The target is an SDR family NAD(P)-dependent oxidoreductase from Streptomyces.

Target sequence: MATPSESTVENLQPQIEYNFYGAVTAARAVLPAMREAGAGTLLFTTGGGSINPVPMLGNVNAAAGALRNWVLNLHNELAGSGVYAAHVAISTWIGDDGPEGIPAATPDQIAPLYWDLHERRDQPEAVFTG

Starting nanobody, numbered sequentially along the chain: EVQLVESGGGLVQPGGSLRLSCTTSTSFFRLYLMGWYRQAPGKQRELVASILSDGSTIYADSMKGRFTISRDNARNTVFLEMNNLTTEDTAVYYCNAQLLYLGSPLGEYWGQGTQVTVSS

Predicted starting complex, target first:
């Protein structure tokens, strides 16, 4: 964890590699086949810090923000191809064991959002807040 | 509901020291970014210092070297050691807790505040 001014290449690198490059690598592995088929769905998940800044998490959320922006551009690039890409921000406690007064949702309560995105194929981004 | 109880404020002479404490009742204390903020009359509330459960800290530039934030995760308590106080440090000091979960800020709680007055 670091603020923006205390971030270094060294403490940013793992976040970029895991959270951003990893997603790009996965997308590159599947996109050729999806484009050839004219069909496919790519849904990329981050926490809410990709959209709503938290000063203490500047380096973690910089990577999430990079992924978000890249996915929004990918969505536009794939328009008309039959392949759908979207970003999903999860801004809730996952599970039923969270603190009182904190928004929460189980995986079964979250999953319908992903299915609806897959079925509708029209929005580049969704936010789940519980 | 997280409740935050501050203590340790009071009247002190310039050059003096105080230690503020803030205790919480939550069993989820380790998930909270804990912080101290202050607000002087007629001024905006400003960050003094913050600390994560792993000991990572952030300080406002004007506080570096004089103030130290620490936490005791076993006792659900965060502390602010204030040294070399000046009249400019006179303010209400607030304890703050922000739940950070998977990169998301999910909840924020404030204490009632404790008055620190630096006067000769």
């Amino acid at each position: 964890m670091a603020t923006p001014s205390e971030s270094t290449v060294e403490n940013l690198q793992p976040q970029i590699e895991y959270n951003f490059y990893g997603a790009v690598t996965a997308a590159r592995a599947v996109l050729p086949a999806m484009r050839e088929a004219g069909a496919g769905t790519l849904l990329f998940t981050t926490g809410g810090g990709s959209i709503n800044p938290v000063p203490m998490l500047g380096n973690v959320n910089a990577a999430a923000g990079a992924l978000r922006n890249w996915v929004l551009n990918l969505h536009n690039e794939l328009a008309g191809s039959g392949v759908y890409a979207a970003h999903v921000a999860i801004s809730t406690w996952i599970g039923d064991d969270g603190p009182e007064g904190i928004p929460a949702a189980t995986p079964d309560q979250i999953a319908p959002l992903y299915w609806d995105l897959h079925e509708r194929r029209d929005q580049p981004e969704a936010v789940f807040t519980g | 509901e997280v409740q935050l109880v501050e203590s340790g404020g009071g009247l002190v002479q310039p050059g003096g020291s105080l230690r503020l404490s803030c205790t919480t009742s939550t069993s989820f204390f380790r998930l909270y970014l804990m912080g101290w903020y202050r607000q002087a009359p007629g001024k905006q509330r400003e960050l003094v210092a913050s600390i994560l459960s792993d000991g990572s800290t952030i300080y406002a530039d004007s506080m570096k070297g004089r103030f130290t934030i620490s936490r005791d995760n076993a006792r659900n308590t965060v502390f602010l050691e204030m040294n070399n106080l000046t009249t400019e440090d006179t303010a209400v000091y607030y304890c703050n807790a922000q739940l950070l979960y998977l990169g998301s800020p999910l909840g924020e709680y404030w204490g009632q505040g404790t008055q620190v007055t630096v006067s000769s």

The structures and changes in binding described here are all predictions, not measurements.

## Positions 32, 52 and 106

The starting nanobody is our baseline, and the first design changes tyrosine 32 to isoleucine, leucine 52 to alanine and leucine 106 to phenylalanine. In CDR1, Tyr32 grazes the target's Pro99. In CDR2, Leu52 rests on the target's Met1 and Met56. In CDR3, Leu106 nestles against the target's Ser91, Thr92, Trp93 and Ile102.

The result is a large predicted loss, with no reliable placement of the binder. Phenylalanine might crowd its niche, or the smaller residues might leave gaps, but the effects cannot be separated.

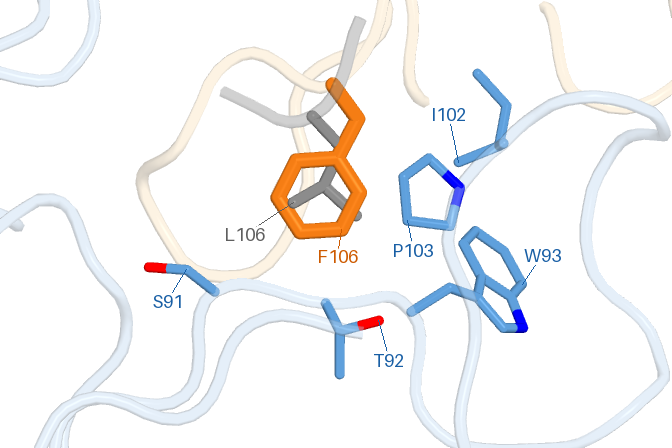
Leucine 106 to phenylalanine beside target Ser91, Thr92, Trp93 and Ile102, with the old side chain gray, the new one orange and the target blue. Each close-up shows one of several predicted models, with close polar atoms joined by dashes; the text counts only contacts that most of the models share.

## Position 50

Next we change serine 50 to glutamine. This CDR2 serine makes no consistent contact with the target.

The mutation is predicted to be harmless. The longer glutamine just reaches the target's Met56, probably too lightly to matter, and the baseline stays.

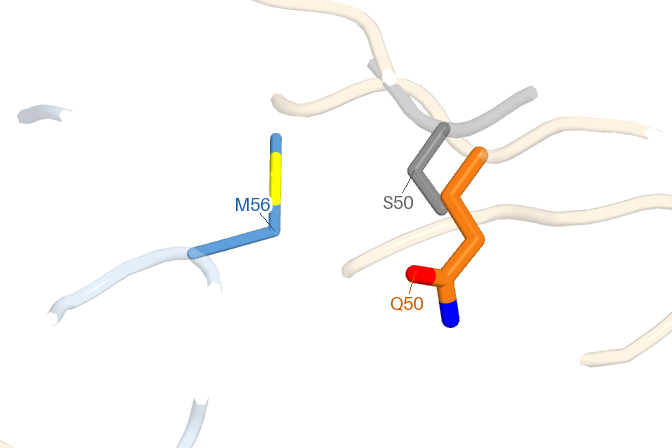
Serine 50 to glutamine near target Met56.

## Position 101

In CDR3, we change tyrosine 101 to lysine. The tyrosine lies against the target's Thr92 and Trp93 and hydrogen bonds to the backbone of its Ile94.

This design is predicted to bind far worse, and its position on the target becomes uncertain. A flexible, charged lysine is probably a poor substitute for a ring that offers both a broad packing face and a well-placed polar group. Tyr101 stays.

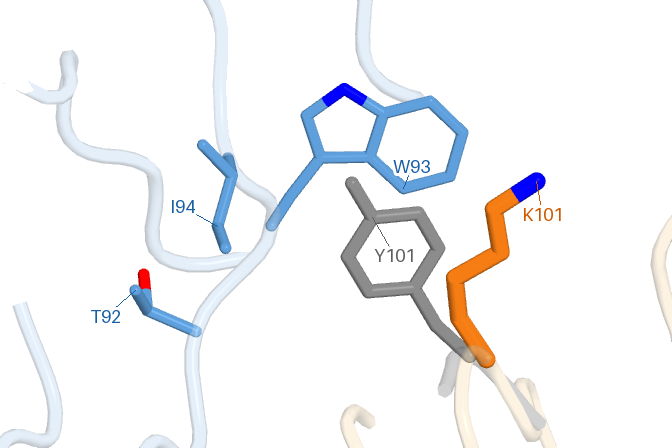
Tyrosine 101 to lysine beside target Thr92, Trp93 and Ile94.

## Position 104

Further along CDR3, we change serine 104 to glycine. The serine hydrogen bonds to the backbone of the target's Gly48 and Ile90.

Removing the side chain is predicted to be helpful. Gly104 only skims the target's Gly48, Gly49 and Val54, and the binder's Gly103 loses its backbone hydrogen bond to target Gly49. However, the binder's Leu102 now packs against target Ile90. Glycine may let the loop settle into a closer hydrophobic fit that outweighs the lost bonds. This design becomes the baseline.

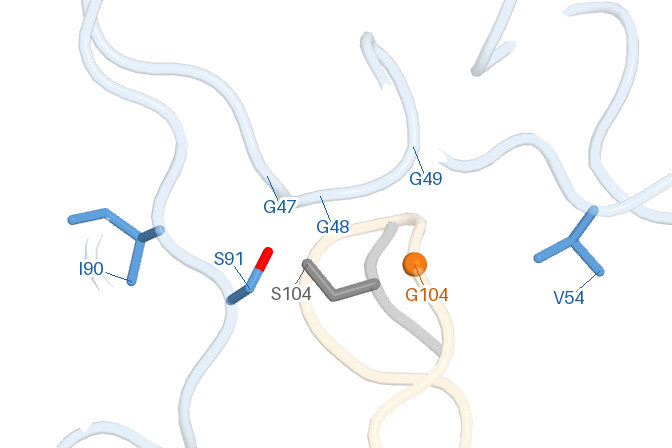
Serine 104 to glycine near target Gly48, Gly49, Val54 and Ile90.

## Position 102

With Gly104 in place, we change leucine 102 to valine. This CDR3 leucine contacts the target's Ile90 and Ile94.

A large predicted loss follows. Valine leaves both isoleucines and sits against target Gly47. Elsewhere, the binder's Leu99 picks up target Pro99, while its Phe28 loses target Trp93. Valine is shorter and branches nearer the backbone, so it probably cannot fill the space as leucine does. We keep Leu102.

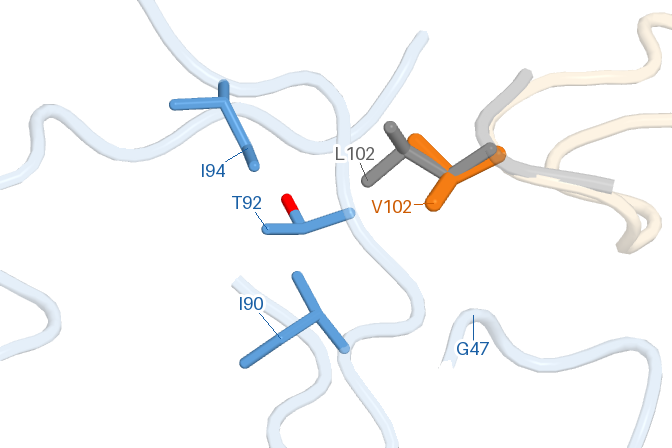
Leucine 102 to valine among target Gly47, Ile90 and Ile94.

## Positions 54, 58 and 104

This design changes aspartate 54 to glutamate, isoleucine 58 to valine and glycine 104 back to serine. In CDR2, Asp54 brushes the target's Met1, and Ile58 rests on its Thr3 and Met56. Gly104 lightly touches the target's Gly48, Gly49 and Val54.

The combination is predicted to be harmful, so the baseline holds. Both CDR2 replacements keep their predecessors' contacts. Ser104 regains its backbone hydrogen bonds, and the binder's Leu102 comes off target Ile90. Since this reverses the earlier favorable trade, serine is the likeliest cause, though the other mutations may contribute.

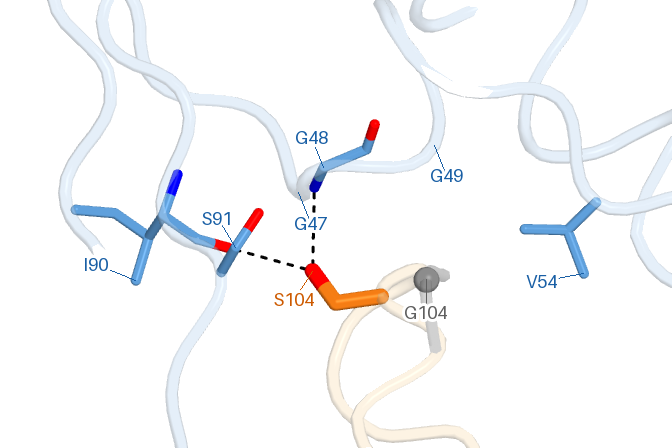
Glycine 104 to serine near target Gly48, Gly49, Val54 and Ile90.

## Position 104 again

Now we change glycine 104 to leucine, putting a hydrophobic side chain where the backbone passes close to the target's Gly48, Gly49 and Val54.

Predicted binding is much worse. Leu104 packs against target Gly48, Gly49 and Ser91. The binder's Leu102 gains a backbone hydrogen bond to target Gly48, and its Leu99 reaches target Pro99. But the binder's Leu52, Leu100 and Leu106 lose target Met56, Val54 and Ser91, respectively. The added bulk seems to displace established packing, fitting a preference here for glycine, then serine, then leucine. Gly104 stays.

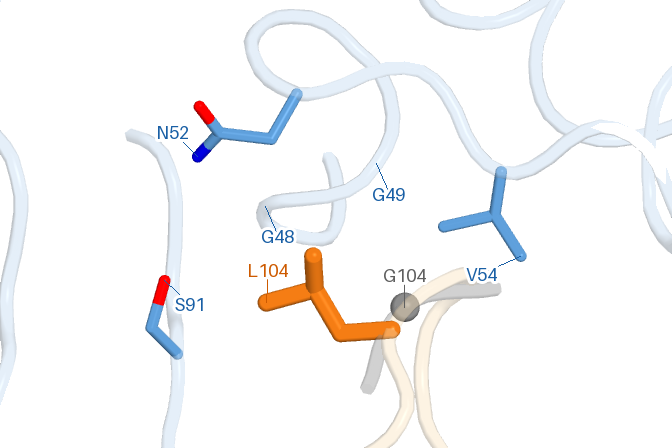
Glycine 104 to leucine beside target Gly48, Gly49 and Ser91.

## Positions 56 and 57

In CDR2, we change serine 56 to tyrosine and threonine 57 to phenylalanine. Both original residues make only glancing contact with the target's Met56.

The pair gives a predicted gain and joins the baseline. The binder's Tyr56 packs against target Met1, Ala2, Glu6 and Met56, and hydrogen bonds to target Glu6 and the backbone of target Thr3. Phe57 remains peripheral, and the binder's Ile58 loses target Thr3. The contacts suggest that tyrosine helps by reaching the target's N-terminus with its ring and hydroxyl, although neither mutation is tested alone.

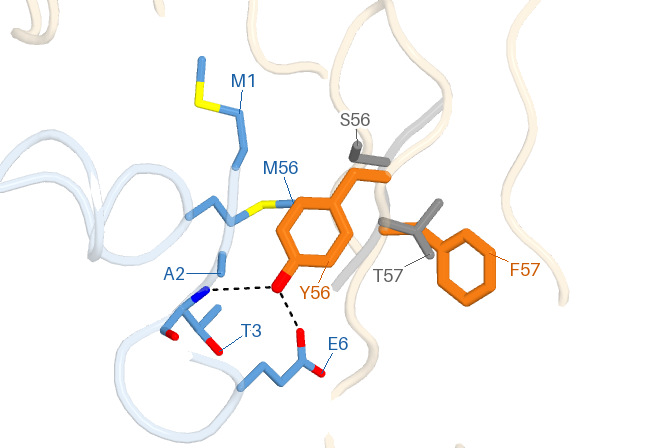
Serine 56 to tyrosine and threonine 57 to phenylalanine, with target Met1, Ala2, Thr3, Glu6 and Met56.

## Positions 32, 54 and 58

Here we change tyrosine 32 to tryptophan, aspartate 54 to glutamate and isoleucine 58 to leucine. Tyr32 sits at the edge of the target's Pro99, Asp54 grazes its Met1, and Ile58 leans on its Met56.

This design is predicted to bind better, and all three mutations carry forward. Trp32 packs against target Pro99 and Ile102, Glu54 has no lasting contact, and Leu58 stays on target Met56. The binder's Tyr56 trades its contacts with target Glu6 for a hydrogen bond to the backbone of target Met56, a residue that the binder's Leu52 no longer packs against. Tryptophan's broader ring plausibly covers more nonpolar surface, but the credit belongs to the set.

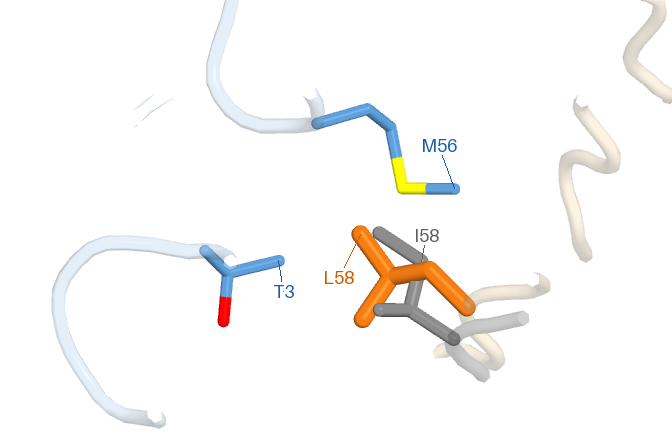
Isoleucine 58 to leucine near target Thr3 and Met56.

## Position 52

We next change leucine 52 to isoleucine. In the current baseline, this CDR2 leucine packs against the target's Met1.

The swap is predicted to be neutral and is not kept. Ile52 contacts both target Met1 and Met56, but the binder's Leu33 loses its packing on that Met56. Hydrophobic contact appears to be redistributed rather than increased.

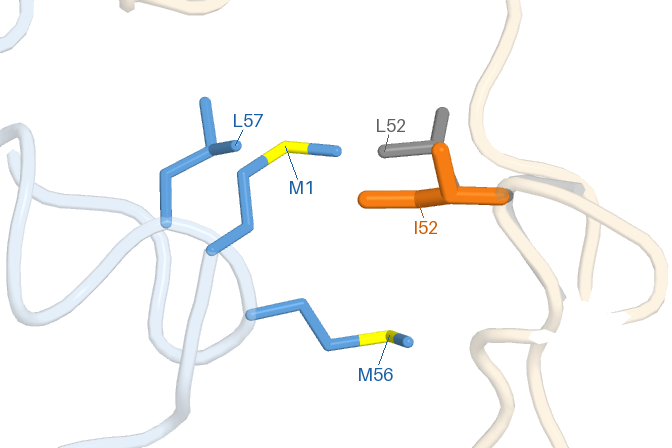
Leucine 52 to isoleucine beside target Met1, Met56 and Leu57.

## Positions 28, 100 and 109

This design changes phenylalanine 28 to arginine, leucine 100 to isoleucine and tyrosine 109 to phenylalanine. Phe28, in CDR1, covers the target's Trp93, Gly98 and Pro99. In CDR3, Leu100 meets the target's Val54 and Leu57, and Tyr109 its Ile102.

Predicted binding is about the same, leaving the baseline in place. Arg28 still packs against target Trp93 and Pro99, and adds a salt bridge to target Asp97 and a hydrogen bond to its backbone. Ile100 and Phe109 preserve the old contacts, while the binder's Leu102 loses target Ile94. Small gains and losses may be cancelling.

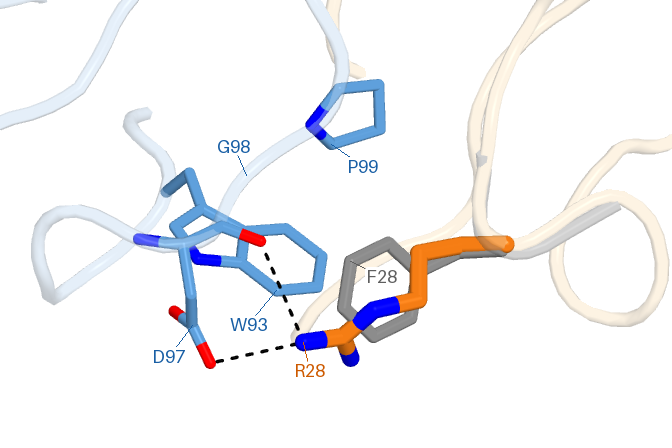
Phenylalanine 28 to arginine with target Trp93, Asp97, Gly98 and Pro99.

## Positions 28 and 100

Leaving Tyr109 alone, we change phenylalanine 28 to arginine and leucine 100 to isoleucine. Again, Phe28 starts against the target's Trp93, Gly98 and Pro99, and Leu100 against its Val54 and Leu57.

These mutations are predicted to be harmless, and neither is adopted. Arg28 forms the same bonds to target Asp97, and Ile100 packs as leucine does. The mutation at 109 therefore does not seem to have been hiding a benefit. A surface salt bridge may only repay the cost of shedding water and giving up the aromatic ring.

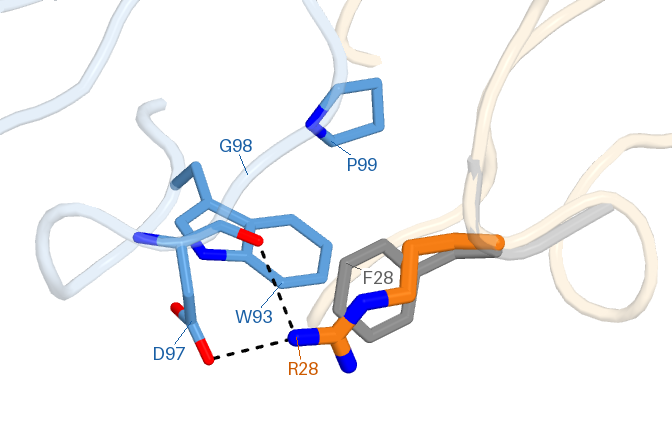
Phenylalanine 28 to arginine beside target Trp93, Asp97 and Pro99.

## Positions 27 and 31

In CDR1, we change serine 27 to phenylalanine and leucine 31 to aspartate. Ser27 skims the target's Gly98 and Pro99, while Leu31 presses against its Trp93.

The pair is predicted to be very harmful and is dropped. Neither new residue holds a contact with the target, and the binder's Phe28 also loses target Trp93. Replacing a hydrophobic partner of that tryptophan with a charge is a likely cause, though Phe27 could also disturb the loop.

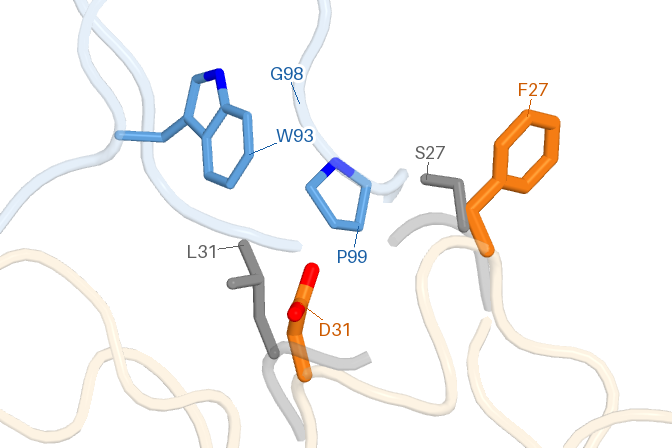
Serine 27 to phenylalanine and leucine 31 to aspartate near target Trp93, Gly98 and Pro99.

## Positions 28 and 50

Now we combine phenylalanine 28 to arginine with serine 50 to glutamine. Phe28 lies on the target's Trp93, Gly98 and Pro99, and Ser50 by now just reaches its Met56.

There is no clear predicted gain or loss, so the baseline stands. Arg28 again pairs with target Asp97 while packing on target Trp93 and Pro99, and Gln50 only brushes target Met56. Arginine's long carbon chain probably replaces some of the ring's packing, which would explain why it is tolerated.

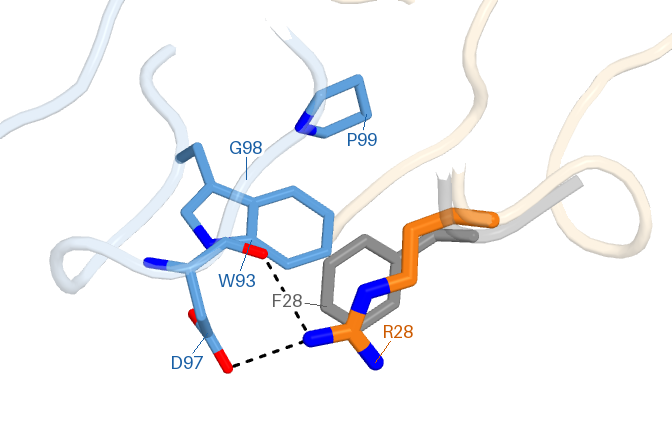
Phenylalanine 28 to arginine among target Trp93, Asp97, Gly98 and Pro99.

## Position 105

Back in CDR3, we change proline 105 to alanine. The proline sits against the target's Asn52 and Val54.

Predicted binding hardly changes, and we keep proline. Ala105 retains only a light touch on target Val54, and the binder's Leu100 loses its packing there. The contacts do not explain why this costs so little.

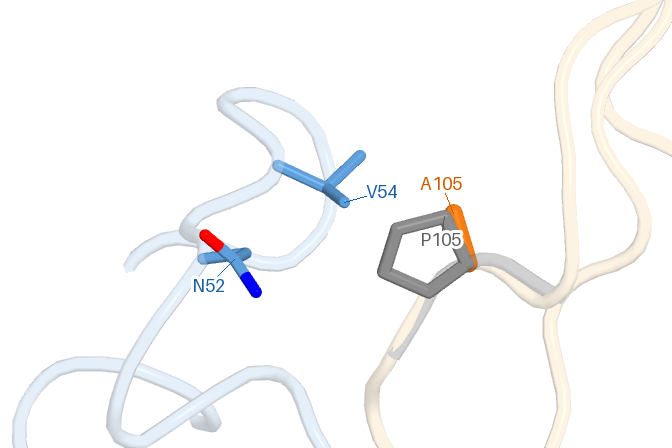
Proline 105 to alanine beside target Asn52 and Val54.

## Positions 58 and 102

This design changes leucine 58 to phenylalanine and leucine 102 to isoleucine. Leu58 contacts the target's Met56, and Leu102 spans its Ile90 and Ile94.

The outcome is a predicted loss, and both leucines stay. Phe58 still rests on target Met56. The binder's Ile102 keeps target Ile94 but trades target Ile90 for Gly47. Like valine, isoleucine branches near the backbone and misses that Ile90, suggesting that shape matters here, although Phe58 may share the blame.

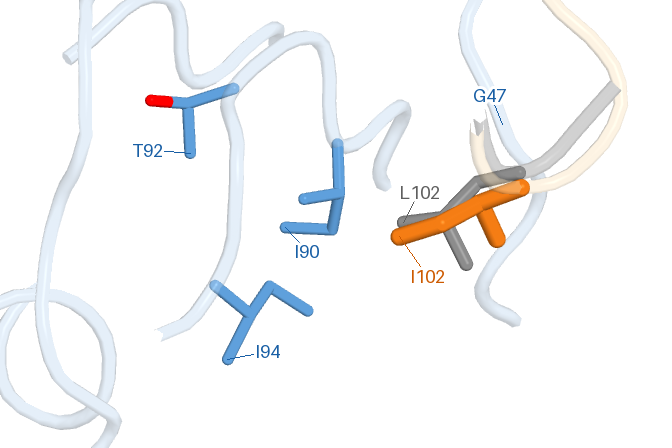
Leucine 102 to isoleucine among target Gly47, Ile90 and Ile94.

## What this target wants

The best design carries Trp32, Glu54, Tyr56, Phe57, Leu58 and Gly104. It is predicted to bind far better than the starting nanobody, with moderate confidence in the modelled interface.

Final sequence: EVQLVESGGGLVQPGGSLRLSCTTSTSFFRLWLMGWYRQAPGKQRELVASILSEGYFLYADSMKGRFTISRDNARNTVFLEMNNLTTEDTAVYYCNAQLLYLGGPLGEYWGQGTQVTVSS

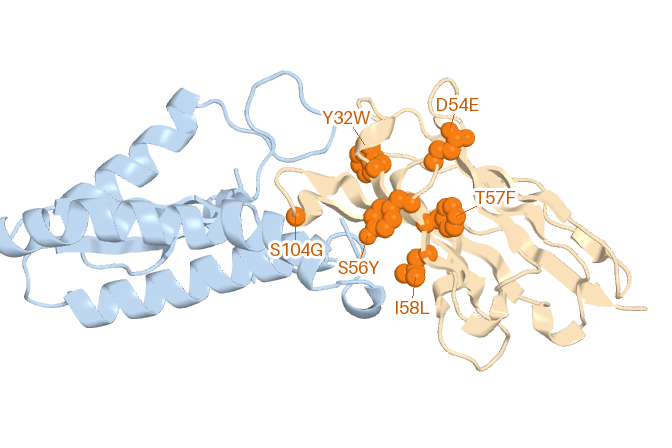
The final complex, with the target pale blue, the binder pale orange and side chains that differ from the start shown as orange spheres.

The predictions favor a largely hydrophobic interface centered on the target's loop from Thr92 to Ile102. In the binder's CDR3, they favor aromatic Tyr101 against target Trp93, Leu102 reaching target Ile90 and Ile94, and glycine at 104. The binder's Leu99 and Leu106 also pack around target Trp93, though neither is tested alone.

From CDR1, the favored design places Phe28 and Leu31 on target Trp93, and Trp32 on target Pro99 and Ile102. On the other side, the binder's Tyr56 links the target's N-terminus to its Met56, supported by aliphatic residues at binder positions 33, 52 and 58. Trp32 and Tyr56 both arrive with other mutations, so their individual value is inferred.

Binder positions 28, 50, 52, 100, 105 and 109 accept some substitutions without a predicted gain, even when a salt bridge forms. The predictions argue against lysine at 101, valine at 102 and bulk at 104, and less directly against isoleucine at 102 and a negative charge at 31.